The target is the GYD domain-containing protein, a bacterial protein whose sequence here may be one domain of a longer chain.

Target sequence: MATYTLLTHLTPDAVKSPTDMIRLEQAVADRIRKDCPEVRWLSSYAILGPCDYLDLFEAPDEMAAAKVAAIVRSFGHARTETWTAVPWERFKLVVATAA

Starting nanobody, numbered sequentially along its chain: QVQLVESGGGLVQAGGSLRLSCAASGFTISTANAYWYRQAPGKEREWVAAITYDGGNTRYADSVKGRFTISRDNAKNTVYLQMNSLKPEDTAVYYCNVNTLRLREPPDDYWGQGTQVTVSA

A model of the two together, with the target as the first chain:
Amino acid sequence: MATYTLLTHLTPDAVKSPTDMIRLEQAVADRIRKDCPEVRWLSSYAILGPCDYLDLFEAPDEMAAAKVAAIVRSFGHARTETWTAVPWERFKLVVATAA
Amino acid sequence: QVQLVESGGGLVQAGGSLRLSCAASGFTISTANAYWYRQAPGKEREWVAAITYDGGNTRYADSVKGRFTISRDNAKNTVYLQMNSLKPEDTAVYYCNVNTLRLREPPDDYWGQGTQVTVSA
Repeated sequence: MATYTLLTHLTPDAVKSPTDMIRLEQAVADRIRKDCPEVRWLSSYAILGPCDYLDLFEAPDEMAAAKVAAIVRSFGHARTETWTAVPWERFKLVVATAA
Repeated sequence: QVQLVESGGGLVQAGGSLRLSCAASGFTISTANAYWYRQAPGKEREWVAAITYDGGNTRYADSVKGRFTISRDNAKNTVYLQMNSLKPEDTAVYYCNVNTLRLREPPDDYWGQGTQVTVSA
């Protein structure tokens, strides 16, 4: 299992009303829960910066992470970025072996 | 208030079978995907199996595929792991996890305290 960061950028037309946004996000979550059993959600944040949402999840590989991104994009409301994240303690072990 | 209790662990000879149960209280598991993890002494916790909230989809780690089966009974608020053809390398503490994916909100994420499985050669 590896950690992935999903950044979501809503399209300019994505927000028609608060109610529509809530329904859309629930539908996206339902699809991920149904189609991606191997993915375990860690945290979610609304970002007051260069993106709208930041989500962290665990998945067994990059194909599972790509499937999550594809589901989010399939709703037509957003573009996404997916980043591999390595916990700092594990990253320190990699650095130690590179010296 | 939320509690997951694993049971069904024990000592078994290689090639044997065990069935683990994870009973939930204080939480309705039909809203959550469920997982089994395991941790051998001195190793990191590793993912074993996953099942969707409705039981419609399952996934397995390569090391257990074909030998282990995850299932759930939402009416009993319980998740199961049937472990067949057990090997000494399956020896670990097995943990149940349930996770409610919620976008834009913190997920519910609950862990059991674990049950020991020991497979002798």

Nobody has measured binding for any of these designs: the structures and the verdicts below are all computed predictions.

## Round 1: CDR2 and CDR3

What happens when Y53T in CDR2 is combined with L101F and P107V in CDR3 of the binder?

The modelled interface improves, and all three changes carry forward into the current lead. Binder Tyr53 had packed on target Arg33 and Lys34, while Thr53 makes no steady contact. Phe101 keeps Leu101's neighbors, target Ala29, Ile32, Arg33 and Trp41, and its backbone adds a hydrogen bond to Arg33. Residue 107 shifts from target Leu42 to Trp41. Perhaps the larger, aromatic Phe101 fills this greasy patch better, though the round cannot separate its effect from the other two.

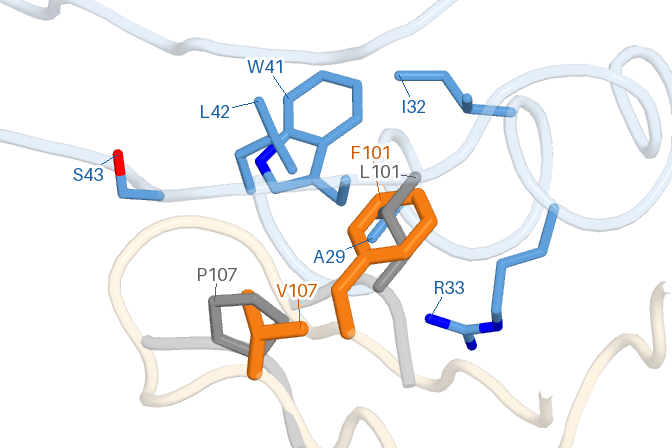
L101F and P107V in the binder, with the old side chains in gray, the new ones in orange and target residues including Ala29, Ile32, Arg33, Trp41 and Leu42 in blue. Here and below, any dashes link polar atoms that lie close in one sampled model; some don't hold up in repeat predictions, and the text doesn't count them.

## Round 2: three positions in CDR3

Can CDR3 of the binder take N97D, F101V and R104W together?

This version is a far poorer predicted binder, so the current lead stands. In the lead, Phe101 sits against target Ala29, Ile32, Arg33 and Trp41, and Arg104 pairs with the acids Glu25 and Asp55. Asn97 only grazes target Arg40. The model finds no reliable placement for the new version, so there are no new contacts to compare. One plausible factor is size: valine offers the greasy patch much less surface than phenylalanine.

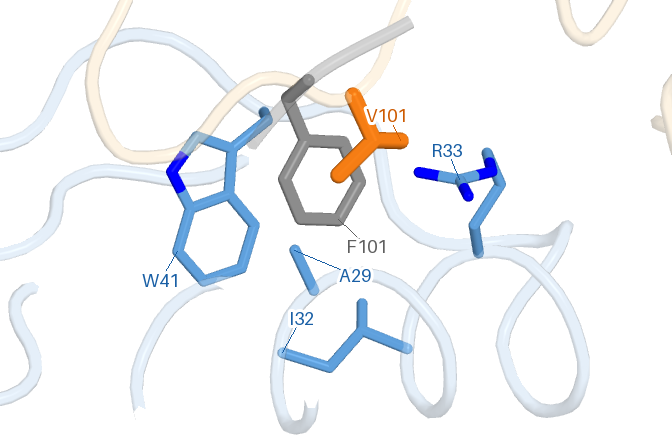
F101V in the binder, beside target Ala29, Ile32, Arg33 and Trp41.

## Round 3: CDR1 and the start of CDR3

How does the binder fare with N33R and Y35A in CDR1 and N97R in CDR3?

By the score it is vastly inferior to the current lead, and the changes are dropped. Asn33's side chain had hydrogen-bonded to the backbone of target Arg33, and Tyr35's to the backbone of Pro37 and Val39. Again the model settles on no dependable pose, so the fate of those bonds is unknown. Charge offers a likely reason: the new arginines would bring positive charge towards target Arg33 and Arg40, which are positive already.

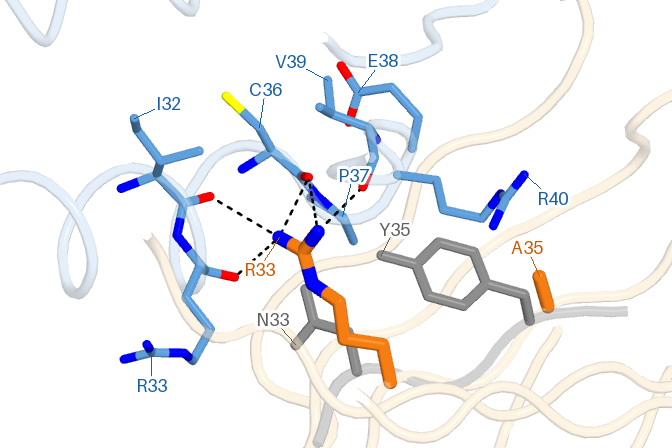
N33R and Y35A in the binder, with target residues including Arg33, Pro37, Val39 and Arg40.

## Round 4: two CDR3 positions revisited

What if F101L and V107P restore the starting residues at these two positions, leaving Thr53 in place?

The modelled interface deteriorates sharply, and the current lead keeps Phe101 and Val107. Yet the contacts hardly move. Leu101 touches the same four target residues as Phe101 and keeps the backbone hydrogen bond to Arg33. Pro107 returns to target Leu42, giving up Trp41, and binder Tyr35 gains contact with target Arg40. The contacts don't account for so large a drop. The round does suggest that Phe101 and Val107, as a pair, matter to the first round's gain.

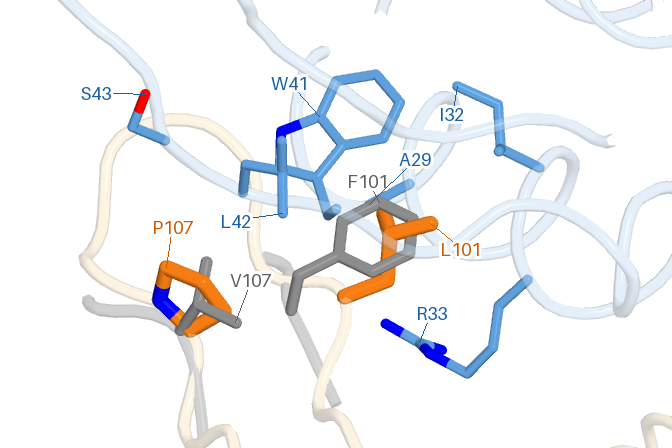
F101L and V107P in the binder, with target residues including Ala29, Ile32, Arg33, Trp41 and Leu42.

## Round 5: CDR2 and CDR3

Do A50L and R59K in CDR2 work alongside F101M in CDR3?

They are expected to reduce affinity severely, and none is kept. In the lead, Ala50 rests on target Pro37, and Arg59 lies along Pro37 and Glu38, forming a salt bridge with the latter. The altered binder has no trustworthy modelled position, so the contacts cannot say which change hurts. Lysine preserves the positive charge at 59. Leucine, however, is bulkier than alanine and may crowd the surface at Pro37.

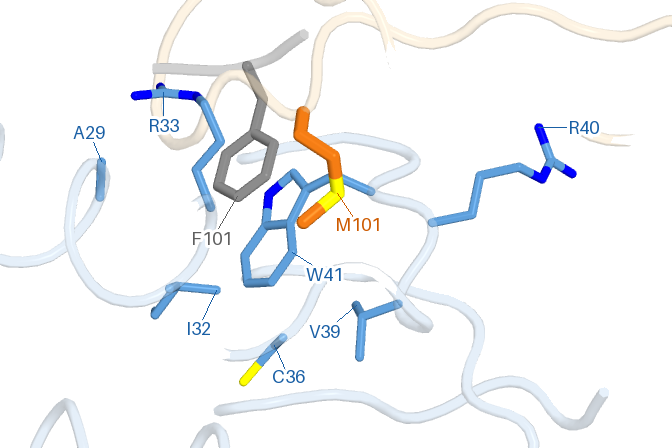
F101M in the binder, with target residues including Ala29, Ile32, Arg33, Val39 and Trp41.

## Round 6: a pair of tyrosines

Can N99Y and F101Y, both in CDR3, improve the binder?

No: the pair makes a poorer predicted binder, and the lead is unchanged. Tyr99 holds the old contacts, packing on target Arg40 and hydrogen-bonding to the backbone of Trp41. Tyr101 keeps Ala29 and Trp41 but loses Ile32, Arg33 and the backbone hydrogen bond to Arg33. Elsewhere, binder Val107 leaves Trp41. Tyrosine's polar hydroxyl may suit this largely greasy patch less well than plain phenylalanine does.

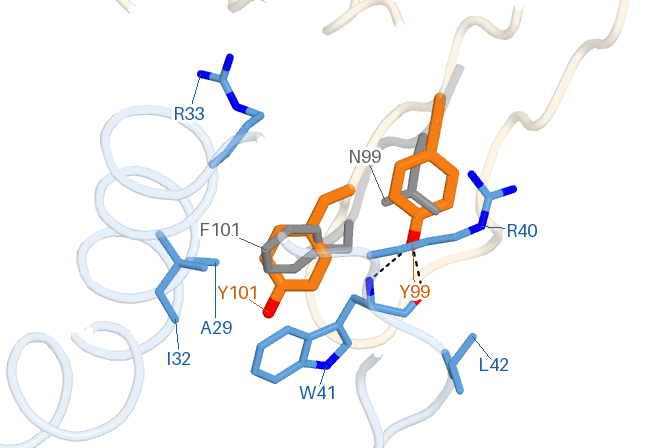
N99Y and F101Y in the binder, with target residues including Ala29, Ile32, Arg33, Arg40 and Trp41.

## Round 7: CDR1 and CDR3

What do Y35H in CDR1 and L103Y in CDR3 do to the binder?

Together they are expected to enhance affinity, and both join the current lead. His35 keeps a side-chain hydrogen bond to the backbone of target Pro37 but loses Tyr35's contacts with Val39. Tyr103 leaves target Val28, Ala29 and Trp41 and settles on Gln26. On paper that is fewer contacts, not more, so the contact list doesn't explain the gain, nor does it show which change deserves the credit.

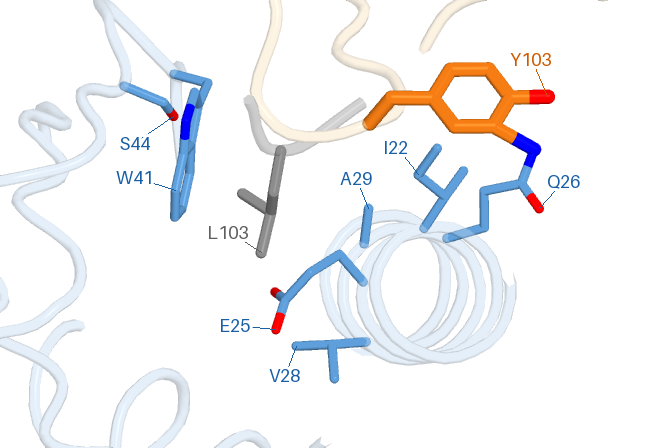
L103Y in the binder, with target residues including Gln26, Val28, Ala29 and Trp41.

## Round 8: CDR2 and CDR3

How does N57Y in CDR2 fare when paired with F101S in CDR3?

The result is far inferior by the score, so Asn57 and Phe101 stay. Tyr57 keeps contact with target Pro37 and adds Asp35. Ser101 touches only Trp41, where its side chain hydrogen-bonds to the backbone; Ala29, Ile32 and the former backbone bond to Arg33 are gone. Binder Asn99 also loses its bond to Trp41's backbone. Serine is probably too small and polar to replace phenylalanine against this greasy patch.

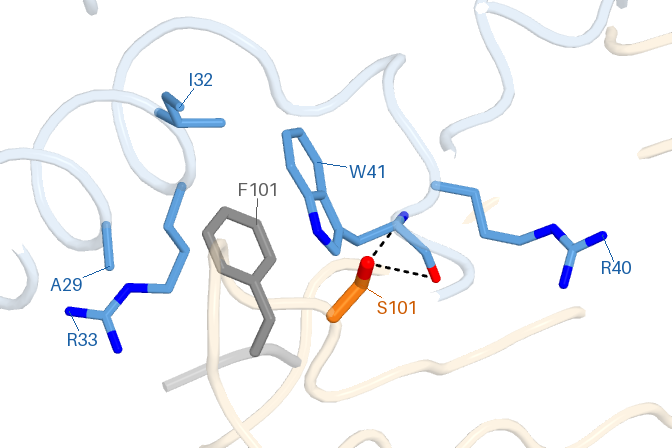
F101S in the binder, with target Ala29, Ile32, Arg33, Arg40 and Trp41.

## Round 9: two basic residues

Is there room in the binder for I51R in CDR2 together with R104K in CDR3?

Affinity is predicted to fall steeply, and the lead remains as it was. Arg51 merely brushes target Pro37, just as Ile51 did. Arg104 had packed on target Ser44 and Tyr53 and paired with Asp55; Lys104 finds no steady partner, despite carrying the same charge. Part of the cost may come from placing a charged side chain at position 51, where a greasy one had been.

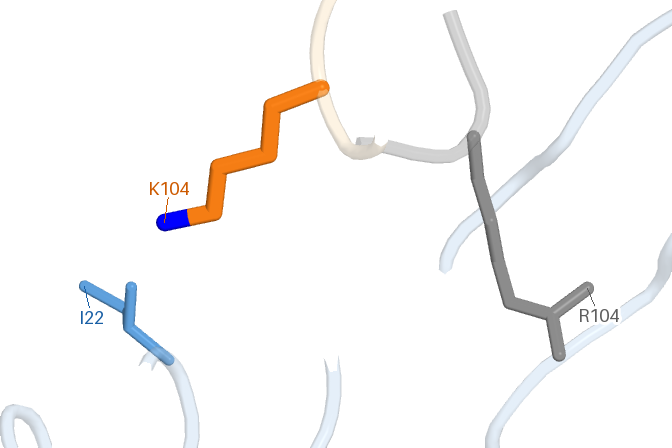
R104K, with the old binder laid onto the new pose, near target Ile22.

## Round 10: three changes along CDR3

What becomes of the binder when N99W, Y103N and D109M are made at once?

The modelled interface is much weaker, and all three are set aside. Trp99 packs on target Val39 and Arg40 but gives up Asn99's hydrogen bond to the backbone of Trp41. Asn103 stays on Gln26, as Tyr103 did. Met109 still touches Arg40, but the salt bridge is lost, and binder Trp111 leaves Arg40 too. A likely contributor is charge: methionine has none to offer target Arg40.

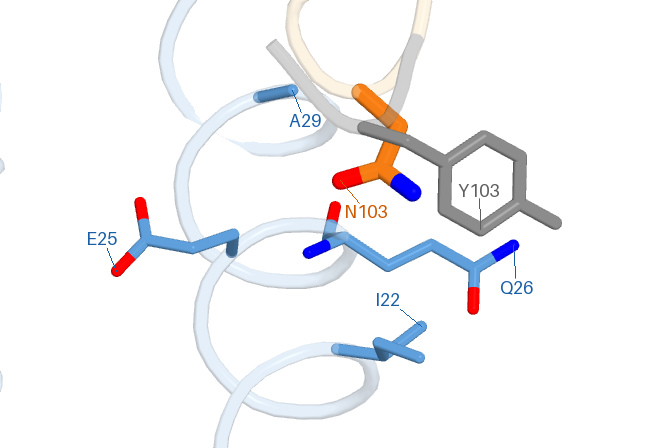
Y103N in the binder, with target Ile22, Glu25, Gln26 and Ala29.

## Round 11: neighbors in CDR3

Does the binder gain from Y103N and R104T side by side?

It comes out about level with the current lead, which therefore stays. Asn103 swaps Gln26 for target Arg33, packing there and hydrogen-bonding through its side chain. Thr104 has no steady contact, so Arg104's salt bridge with Asp55 disappears, as does the bond from Phe101's backbone to Arg33. In exchange, binder Arg102 forms a salt bridge with target Glu25. One charge pair replacing another may be why the balance holds.

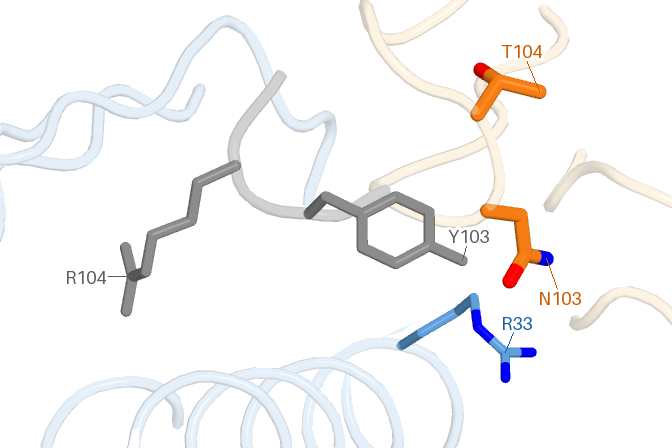
Y103N and R104T, with the old binder laid onto the new pose, near target Arg33.

## Round 12: CDR3 once more

Could N99I and R104Y serve the binder better?

They make a far poorer predicted binder, and neither is adopted. Ile99 still packs on target Arg40 but no longer bonds to the backbone of Trp41. Tyr104 only skims Ile22 and Glu25, without Arg104's salt bridge to Asp55. Binder His35 gains contact with Glu38 and Arg40, while Val107 and Trp111 lose theirs with Trp41 and Arg40. Isoleucine's side chain cannot hydrogen-bond, which may explain part of the loss.

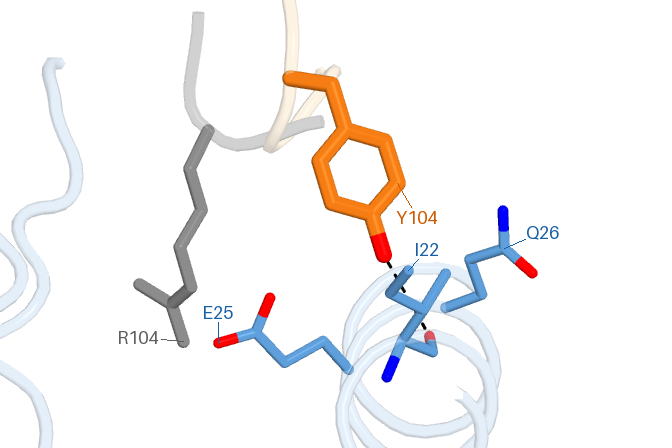
R104Y, with the old binder laid onto the new pose, near target Ile22, Glu25 and Gln26.

## Round 13: CDR2 and CDR3

What if the binder regains its original residues through T53Y and F101L, in the lead's present setting?

The score barely distinguishes it from the current lead, which is retained. Tyr53 packs on target Arg33, where Thr53 touched nothing steadily. Leu101 holds Ile32 and Trp41 and reaches Arg33 and Val39, but loses Ala29 and the backbone bond to Arg33. Binder Tyr103 picks up Ala29, Trp41 and Asp55. Leucine, still greasy and fairly large, seems an acceptable stand-in for phenylalanine here.

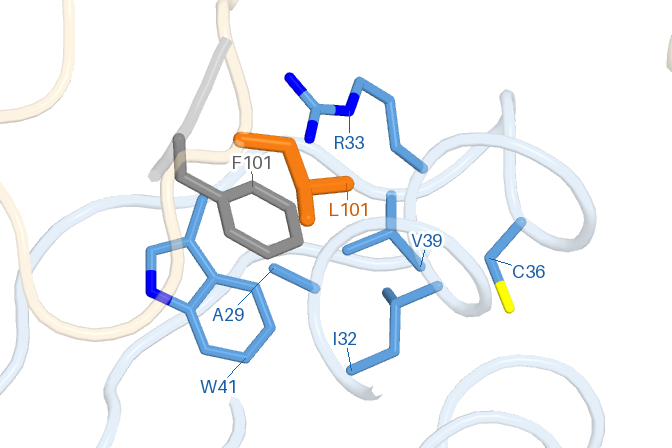
F101L in the binder, with target residues including Ala29, Ile32, Arg33, Val39 and Trp41.

## Round 14: the edge of CDR2

Can N57V and R59Y replace the polar side chains at this edge of the binder?

The change is predicted to cost a great deal of affinity, so Asn57 and Arg59 remain. Val57 still packs on target Pro37. Tyr59 touches Glu38 but loses Pro37 and the salt bridge to Glu38. Binder Asn33 also drops its bond to the backbone of Arg33, although Tyr103 gains Val28, Ala29 and Ile32. Tyrosine lacks the positive charge that suits acidic Glu38, a probable part of the loss.

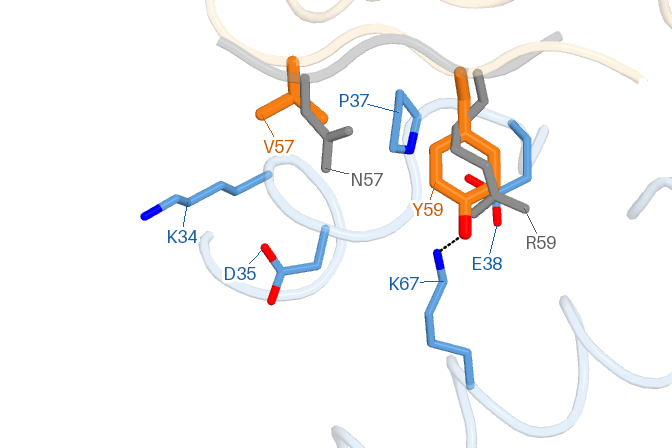
N57V and R59Y in the binder, with target residues including Lys34, Asp35, Pro37 and Glu38.

## Round 15: CDR1 and CDR3

How does the binder respond to H35L in CDR1 with Y103E in CDR3?

This pair is superior by the score and becomes part of the current lead. Leu35 packs on target Glu38, giving up His35's bond to the backbone of Pro37. Glu103 packs on Ile22 and Glu25 as well as Gln26, the only one Tyr103 had touched. Binder Asn33 gains Pro37, while Trp47 loses Met1. An acid beside acidic Glu25 isn't an obvious advantage, so the reason for the gain stays open.

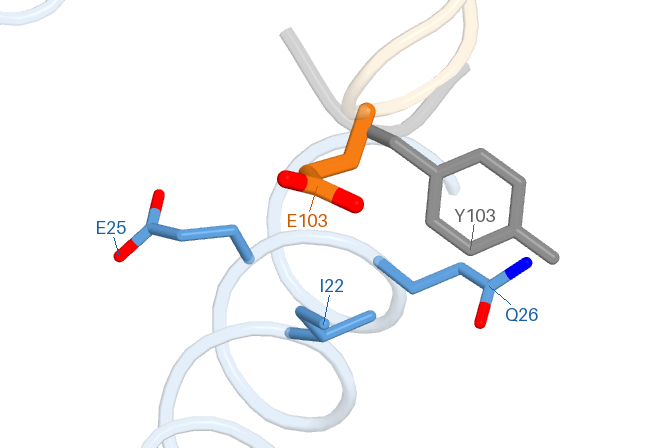
Y103E in the binder, with target Ile22, Glu25 and Gln26.

## Round 16: two charges in CDR3

Can the binder do without two charged side chains, through R104N and D109S?

The predicted interface suffers badly, and both charges stay. Arg104 had packed on target Ile22; Asn104 has no steady contact. Asp109 had packed on Arg40 and formed a salt bridge with it, and Ser109 does neither. Binder Glu103 loses Ile22, Val107 loses Trp41, and Phe101's backbone loses its bond to Arg33. Serine has no charge to pair with Arg40, which probably contributes.

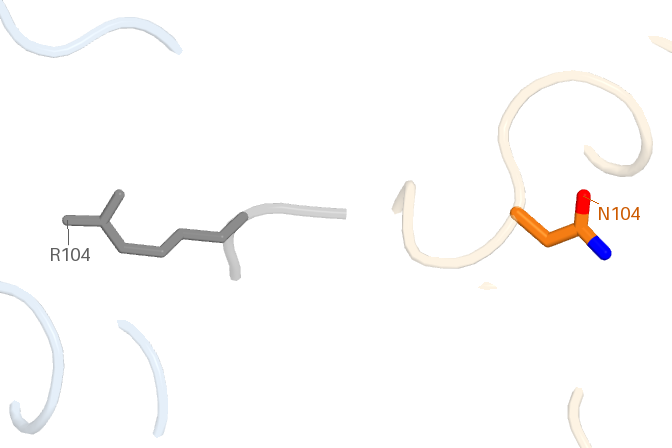
R104N, with the old binder laid onto the new pose and no target residue close enough to be drawn.

## Where does the binder end up?

The overall best is the lead from round 15, predicted to be far better than the start. It carries Y35L, Y53T, L101F, L103E and P107V.

Final binder sequence: QVQLVESGGGLVQAGGSLRLSCAASGFTISTANALWYRQAPGKEREWVAAITTDGGNTRYADSVKGRFTISRDNAKNTVYLQMNSLKPEDTAVYYCNVNTFREREPVDDYWGQGTQVTVSA

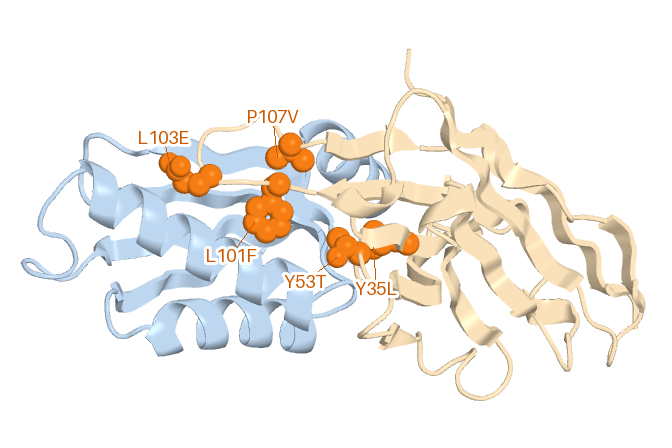
The whole final complex, with the target in pale blue, the binder in pale orange and the side chains that differ from the start as orange spheres.

## What does this target want from a binder?

The predictions favor a large, greasy side chain at binder position 101, set against target Ala29, Ile32 and Trp41. Phenylalanine is the choice kept. Leucine holds level in one setting but not in another, where V107P comes with it. Valine, methionine, serine and tyrosine all appear in losing sets.

Around that center, polar and charged partners seem to matter. An acid at 109 answers target Arg40, and both sets that remove it fare far worse. Asparagine at 99 bonds to the backbone of Trp41, and none of its replacements comes out ahead. Asparagine at 57 and arginine at 59 look worth keeping near Pro37 and Glu38. Small Ala50 also looks safest left alone. Because these changes were always made in company, each lesson is a leaning, not proof.

Other positions are more forgiving. Position 103 improves from leucine to tyrosine to glutamate, and 35 from tyrosine to histidine to leucine, but always as a pair. Threonine and tyrosine at 53 look nearly interchangeable. Arg104 is harder to judge: threonine there is tolerated alongside Y103N, while lysine, asparagine, tryptophan and tyrosine all sit in losing sets.

What should be avoided? Chiefly, extra positive charge at 33 or 97, facing target Arg33 and Arg40, and small or polar replacements at 101.